# Side-chain swaps in a minibinder against a cyclophilin-like domain

The target was a cyclophilin-like domain-containing protein from Reinekea blandensis: MRRPLPIFALAVSLLLAASAWTQETLVMTQPQHLLLQFDGQEIAIELDESATVDSLLAALPLTLTFEDYAGKEKIAHPDIQWDTADAPAGYDPSVGDLTVFAPWGNLALFYGEQSYARGLVYLGKIVRGADQVSTLDQVAQVTLVLAP

The starting design was a 75-residue minibinder: QPPPAASAEERARQLEQEIQELERLFEFLMEEMMELYEENGGSADSEEMQVLLKKLYQLYQLLVAAERRRAAARQ

The two are predicted to dock like this:
Amino acid sequence: MRRPLPIFALAVSLLLAASAWTQETLVMTQPQHLLLQFDGQEIAIELDESATVDSLLAALPLTLTFEDYAGKEKIAHPDIQWDTADAPAGYDPSVGDLTVFAPWGNLALFYGEQSYARGLVYLGKIVRGADQVSTLDQVAQVTLVLAP
Amino acid sequence: QPPPAASAEERARQLEQEIQELERLFEFLMEEMMELYEENGGSADSEEMQVLLKKLYQLYQLLVAAERRRAAARQ
């Protein structure tokens, strides 16, 4: 015997569930995008599917300061407990890659060539706004959010 | 009292030397940290790792500060 629910309470639950269901369905069936927002500009990053990316998603939204490192990458230091247990031992980054350096936990967004690095874990790649990477260390704060 | 200010060129040279020394030490400790990380099976959880990571973070902050001073001196 099913437990009876009031029709209007069921309708309210369906409206809330439909909103959550639609949101969850969109996330599961399409690549997720991370947005870096600063000074009226936006960089969009198509995220990989991994436990390490899930660590980032659980911490969003974030407000971070980026610094330039070695003229090849912009780095930031979020307070995230990264899950890298299933990640490869290292990665050879391409220009436009977003990564995390697992031992230190810093984000690194590459705009120059770098050889293979132990401990580097791929998170995603820039799909829009690559020309704005050079200014990331010139702004006070960058907001990281998941695209709707 | 602070010593008399060096010329702009001398300050730039001193900053460049400081950055190079910090970079060498940072690279050395980074390699030692990576070796320990691998010995620990890809884990940063040990007390020894946490000490090295703290030292690396402090050196990173010194490098950032030195690079900002160098950039300001070149303007």

The site on the target comprised strand residues Glu67, Asp68, Tyr69, Ile75 and Phe101, and loop residues Ala70, Thr84, Ala102, Pro103, Trp104, Arg118 and Gly119. Nothing was measured experimentally; all structures and binding effects were computed. Each design was made from the best one so far, called the template.

## The binder's two helices

Design 1 introduced Glu31Phe/Tyr37Asp/Arg68Lys into the starting binder, which had no reliable placement on the target and thus no assignable contacts. The predicted effect on binding was unfavorable. The variant could not be placed reliably either, so contacts offered no explanation.

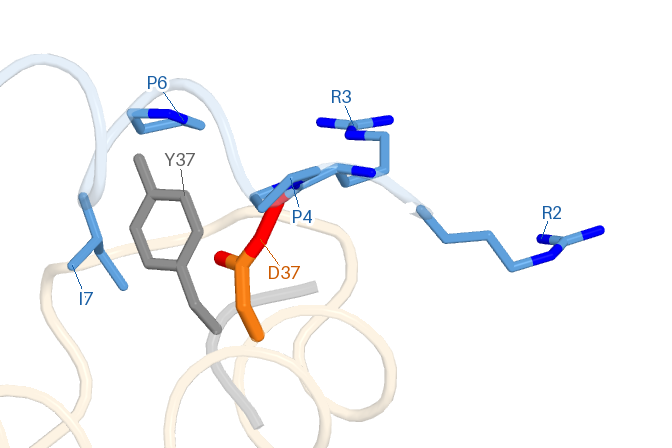
Tyr37Asp near target Arg2, Arg3, Pro4, Pro6 and Ile7, with the old binder overlaid on the new pose, the old side chain gray, the new one orange and target residues blue. Dashes in these pictures mark polar contacts in a single prediction; the text counts only contacts that most of the models share.

Design 2 made Tyr37Trp alone, again with no known partner for the tyrosine. The variant was predicted to bind about as tightly as the template. Its position remained uncertain, and the swap was not kept.

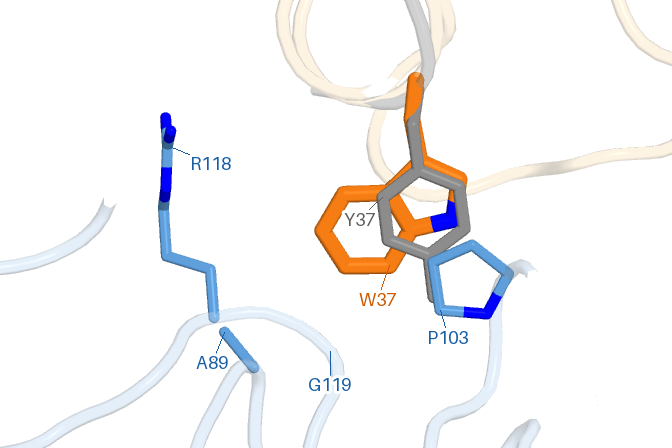
Tyr37Trp near target Ala89, Pro103, Arg118 and Gly119, with the old binder overlaid on the new pose.

Design 3 tried Glu31Trp, replacing another residue without defined contacts. Computed binding worsened. No dependable pose emerged to show why, and the starting design remained the template.

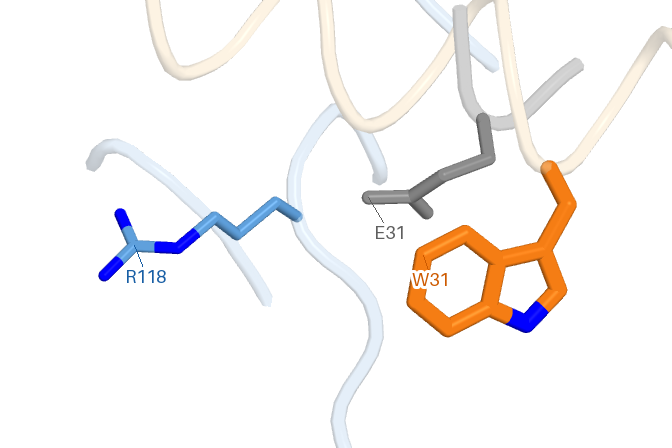
Glu31Trp beside target Arg118.

## Around target Phe101 and Trp104

Design 4 combined Glu23Ile/Met30Lys/Leu53Phe, at positions on both helices with no established partners. These swaps greatly improved predicted binding and were carried forward. The binder now took a defined pose, with Ile23 against target Ala70, Lys30 against target Phe101, and Phe53 against target Pro103 and Trp104. Added nonpolar packing probably helped, although this design could not separate the contributions.

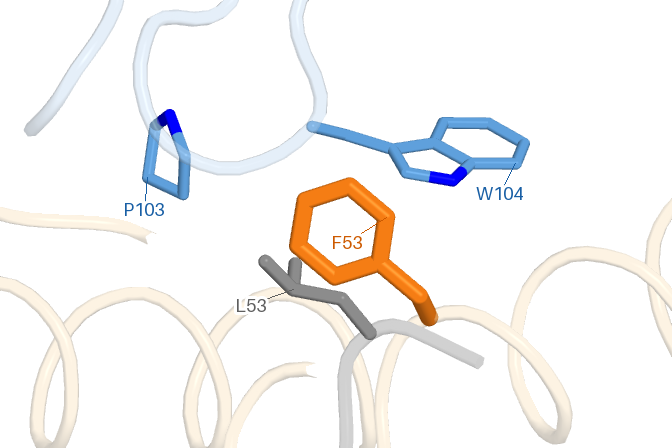
Leu53Phe beside target Pro103 and Trp104.

Design 5 made Tyr57Ile/Tyr60Trp/Glu67Trp. Both tyrosines had touched target Trp104, and Tyr60 also reached target Glu67, His77 and Ile75. The binder's own Glu67 lay near target Asp68. The prediction was strongly unfavorable, and the template stayed. The variant had no reliable pose. Losing the Tyr57 ring beside target Trp104 was one plausible cause, and added bulk at binder position 67 another.

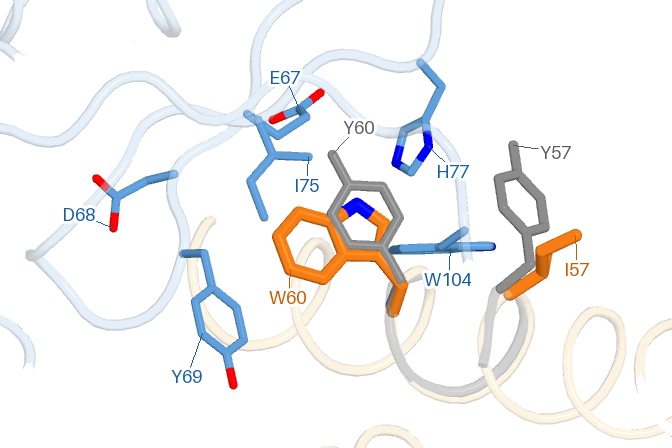
Tyr60Trp and Tyr57Ile overlaid on the earlier pose, with target Glu67, Asp68, Tyr69, Ile75, His77 and Trp104.

Design 6, Lys30Glu, reversed the charge of the residue lying on target Phe101. The modelled complex was far weaker than the template's, and the binder could no longer be placed with confidence. Lysine can lay its methylene chain and positive charge against an aromatic ring, so the shorter, negative glutamate probably suited this spot poorly.

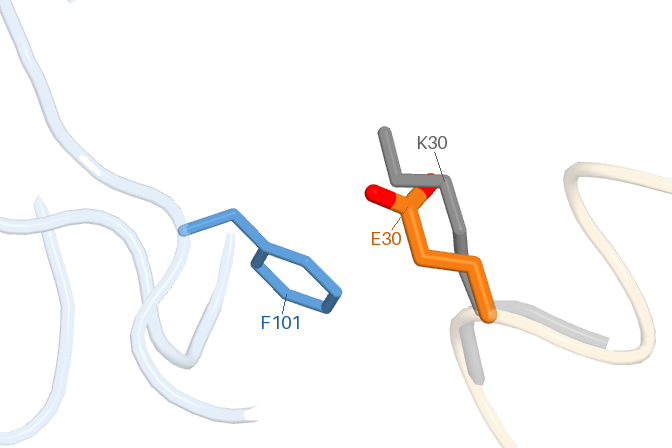
Lys30Glu overlaid on the earlier pose, with target Phe101.

## The target strand from Glu67 to Tyr69

Design 7 carried Phe26His/Leu56Ile/Val64Tyr. Binder Phe26 had bridged target Tyr69 and Trp104, Leu56 had touched target Trp104, and Val64 had rested on target Glu67. Predicted binding worsened, and the swaps were dropped.

Binder His26 reached only target Tyr69, Ile56 still met target Trp104, and Tyr64 merely grazed target Glu67, Asp68 and Asp137. Binder Tyr60 traded target His77 for Tyr69, and binder Arg68 lost its salt bridge to target Glu67. The larger residue at position 64 may have disturbed the fit along the strand, but it was not tested alone.

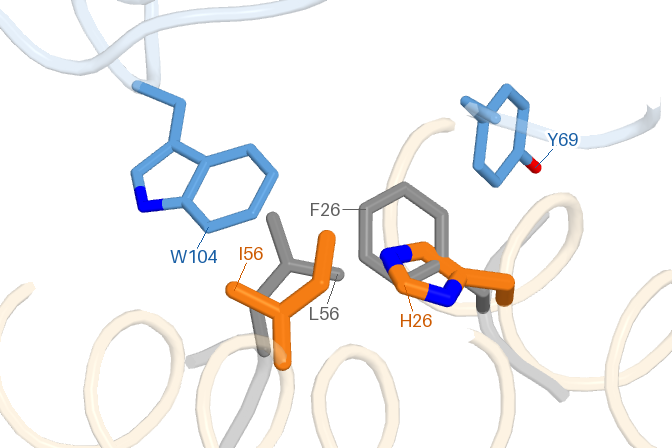
Phe26His and Leu56Ile beside target Tyr69 and Trp104.

Design 8 made Glu67Gln in the binder, where the glutamate had sat close to the like charge of target Asp68. The swap improved predicted binding and entered the template. Gln67 formed a hydrogen bond to the backbone of target Asp68, while binder Phe53 lost contact with target Pro103. A neutral amide of similar size likely relieved the repulsion and supplied a hydrogen-bond donor that the carboxylate lacked.

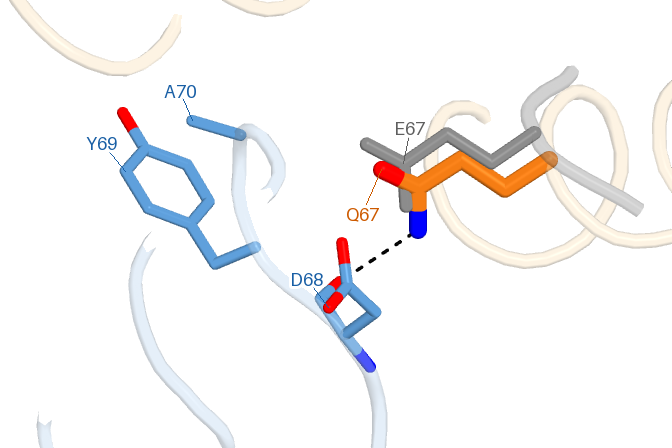
Binder Glu67Gln beside target Asp68, Tyr69 and Ala70.

## Between the strands and the loops

Design 9 paired Tyr37Lys/Arg68Leu. Binder Tyr37 had hydrogen-bonded to target Thr84 and lain against Ala102 and Pro103, while binder Arg68 had formed the salt bridge to target Glu67. The computed effect was strongly unfavorable, and neither swap was kept. The pose became uncertain, plausibly because contacts on both helices were removed at once.

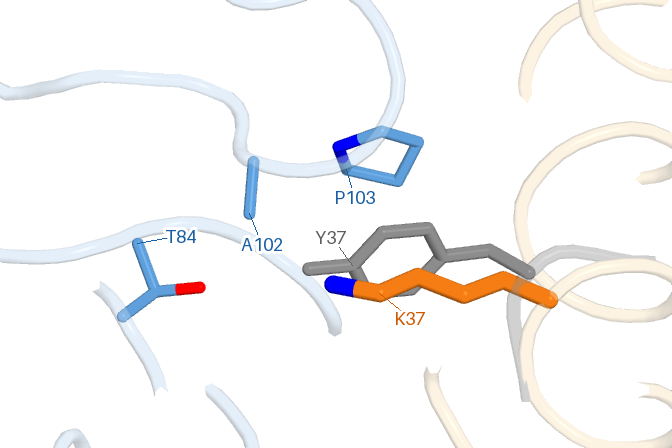
Tyr37Lys overlaid on the earlier pose, with target Thr84, Ala102 and Pro103.

Design 10 made Met33Leu/Tyr60Trp. Met33 had contacted target Pro103 and Trp104, and Tyr60 had contacted target Glu67, Ile75, His77 and Trp104. The variant was predicted to bind more tightly and became the template.

Both new residues kept their predecessors' partners. Trp60 added packing against target Tyr69 and a hydrogen bond to target His77, and binder Phe53 regained target Pro103. The larger indole may have filled this area better, though Leu33 could share the credit. The result also suggested that Tyr60Trp alone had not caused the loss in design 5.

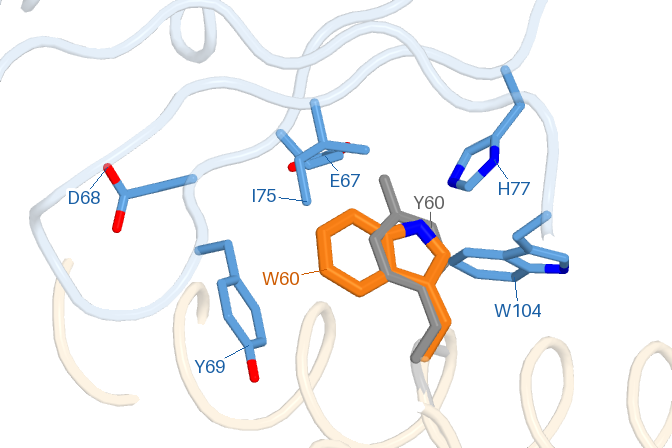
Tyr60Trp among target Glu67, Asp68, Tyr69, Ile75, His77 and Trp104.

Design 11 introduced Ile19Arg/Glu27Asp. Ile19 had no lasting contact with the target, whereas Glu27 had both leaned on target Tyr69 and hydrogen-bonded to it. Modelled binding worsened sharply, leaving the template in place. No dependable pose remained. Aspartate may have been too short to reach the tyrosine, or Arg19 may have upset the binder's own packing.

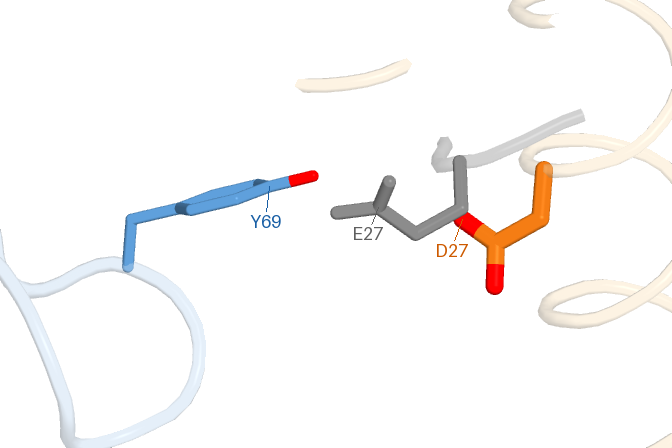
Glu27Asp beside target Tyr69.

## The target loops at Pro103 and Arg118

Design 12 repeated Tyr37Trp, now with the tyrosine placed against target Thr84, Ala102 and Pro103. The swap had essentially no effect on predicted binding and was not retained. Trp37 covered target Ala102 and Pro103 without the hydrogen bond to Thr84, suggesting that either ring could serve and that the bond was dispensable.

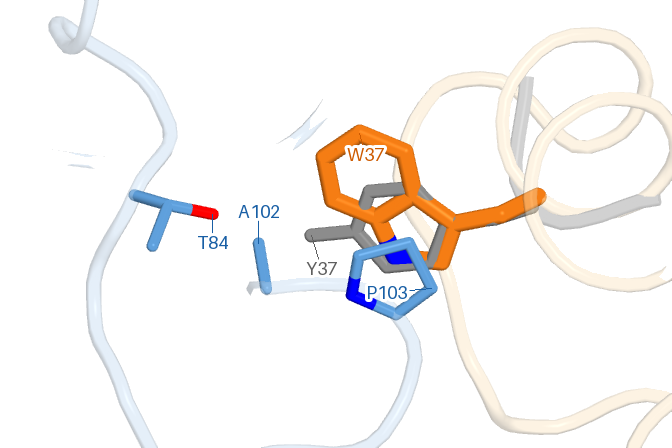
Tyr37Trp beside target Thr84, Ala102 and Pro103.

Design 13 combined Phe26Ala/Met34Leu/Leu62Gln. Phe26 had touched target Tyr69 and Trp104, Met34 had touched target Pro103, Arg118 and Gly119, and Leu62 had no consistent partner. The predicted effect was about neutral, so the template stood. Ala26 kept only target Tyr69, Leu34 kept target Pro103 and Arg118, and Gln62 stayed out of the interface. The contact between binder position 26 and target Trp104 thus appeared nonessential, at least in this combination.

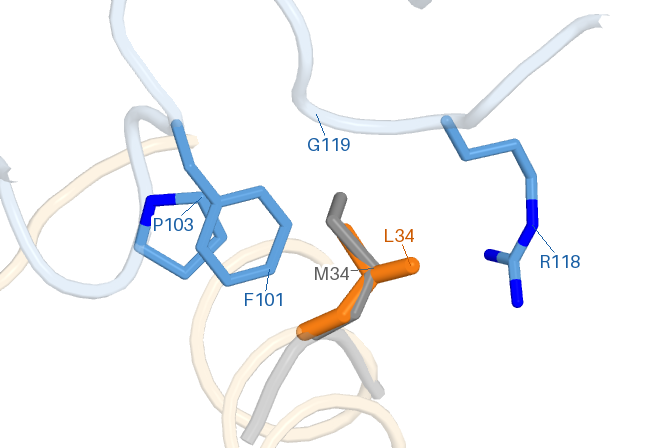
Met34Leu beside target Phe101, Pro103, Arg118 and Gly119.

Design 14 made Glu10Ala/Leu36Val/Met49Phe. The first two residues had no persistent target contacts, and Met49 had just brushed target Pro103. The computed complex was tighter, and all three swaps were carried forward. Phe49 settled against target Pro103 as binder Phe53 lost that contact, while Ala10 and Val36 remained outside the interface. Aromatic rings pack well on proline, making Phe49 a plausible contributor, although no variant isolated it.

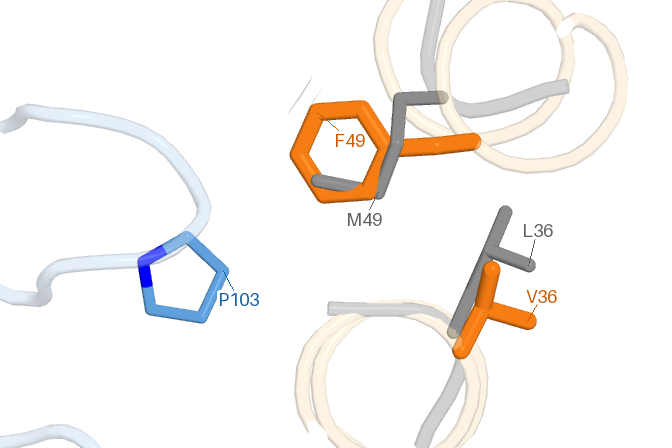
Met49Phe and Leu36Val with target Pro103.

Design 15 tested Leu33Ser, where the leucine had nestled against target Pro103 and Trp104. Expected binding worsened greatly, and leucine was retained. Ser33 made only glancing contact with target Trp104, and binder Tyr57 lost its packing on the same ring. The small, polar side chain probably left a gap in a hydrophobic cluster and loosened its neighbors.

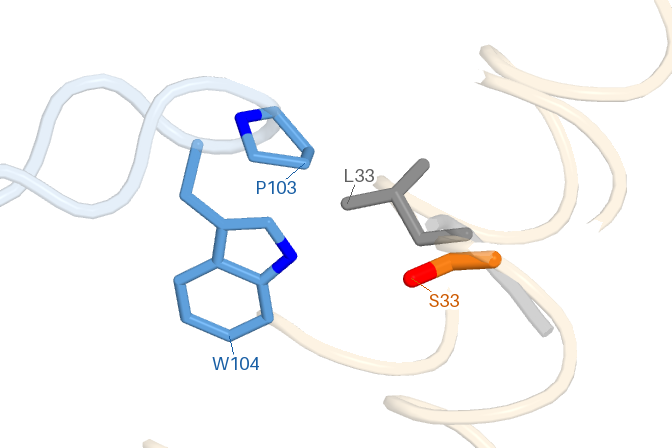
Leu33Ser beside target Pro103 and Trp104.

## The charged residues of the site

Design 16 carried Glu35Arg/Val64Glu/Gln67Trp. Binder Glu35 had skimmed target Arg118, Val64 had rested on target Glu67, and Gln67 had hydrogen-bonded to the backbone of target Asp68. The swaps greatly weakened predicted binding and were discarded.

Neither Arg35 nor Glu64 held a target contact, and Trp67 lay against target Glu67 without the backbone bond. Binder Ile23 left target Ala70, and binder Trp60 lost target Glu67 and Tyr69 while picking up packing on His77. Like charges introduced near target Arg118 and Glu67 may have been repelled, compounding the loss of the hydrogen bond.

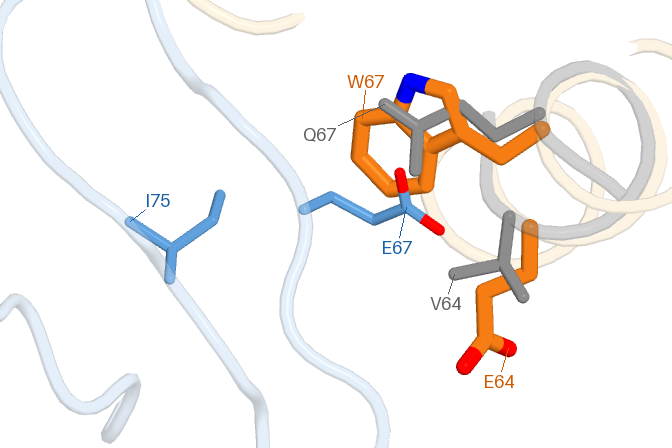
Gln67Trp and Val64Glu near target Glu67 and Ile75, with the old binder overlaid on the new pose.

## The whole interface

Design 14 was the best overall, with a confidently modelled interface and far better predicted binding than the start. It carried Glu10Ala/Glu23Ile/Met30Lys/Met33Leu/Leu36Val/Met49Phe/Leu53Phe/Tyr60Trp/Glu67Gln.

Its sequence was: QPPPAASAEARARQLEQEIQELIRLFEFLKEELMEVYEENGGSADSEEFQVLFKKLYQLWQLLVAAQRRRAAARQ

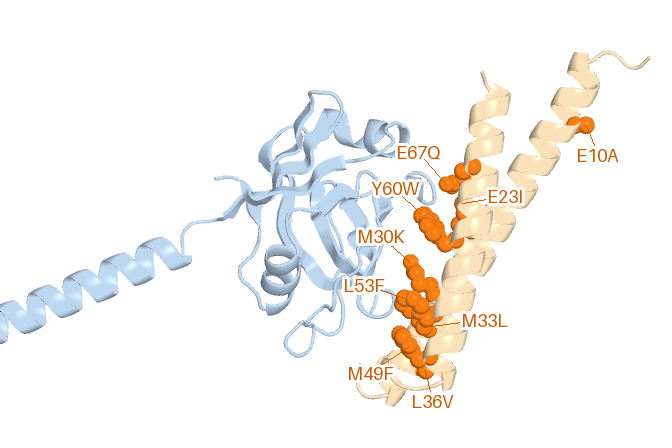
The final complex, with the target pale blue, the binder pale orange and side chains that differ from the start as orange spheres.

The predictions favored a hydrophobic cluster over target Pro103 and Trp104, built from binder Leu33, Phe49, Phe53, Leu56 and Tyr57, with tyrosine or tryptophan at binder position 37. Beside it, they favored a large aromatic at position 60 spanning target Glu67, Tyr69, Ile75 and Trp104, lysine at 30 on target Phe101, and a nonpolar residue at 23 on target Ala70. Along the acidic strand they favored neutral glutamine at binder position 67, with compact Val64 and positive Arg68 retained. Binder Glu27 hydrogen-bonded to target Tyr69, and binder Glu38 formed a salt bridge with target Arg118. Binder positions 26 and 34 appeared more tolerant.

Single swaps gave the clearest guidance on what to avoid: the predictions disfavored glutamate at binder positions 30 and 67 and a small polar residue at 33. Less certainly, because the swaps came in groups, they disfavored shortening Glu27, removing the ring at 37 or 57, placing a bulky or acidic residue at 64 or tryptophan at 67, and giving up the Arg68 salt bridge.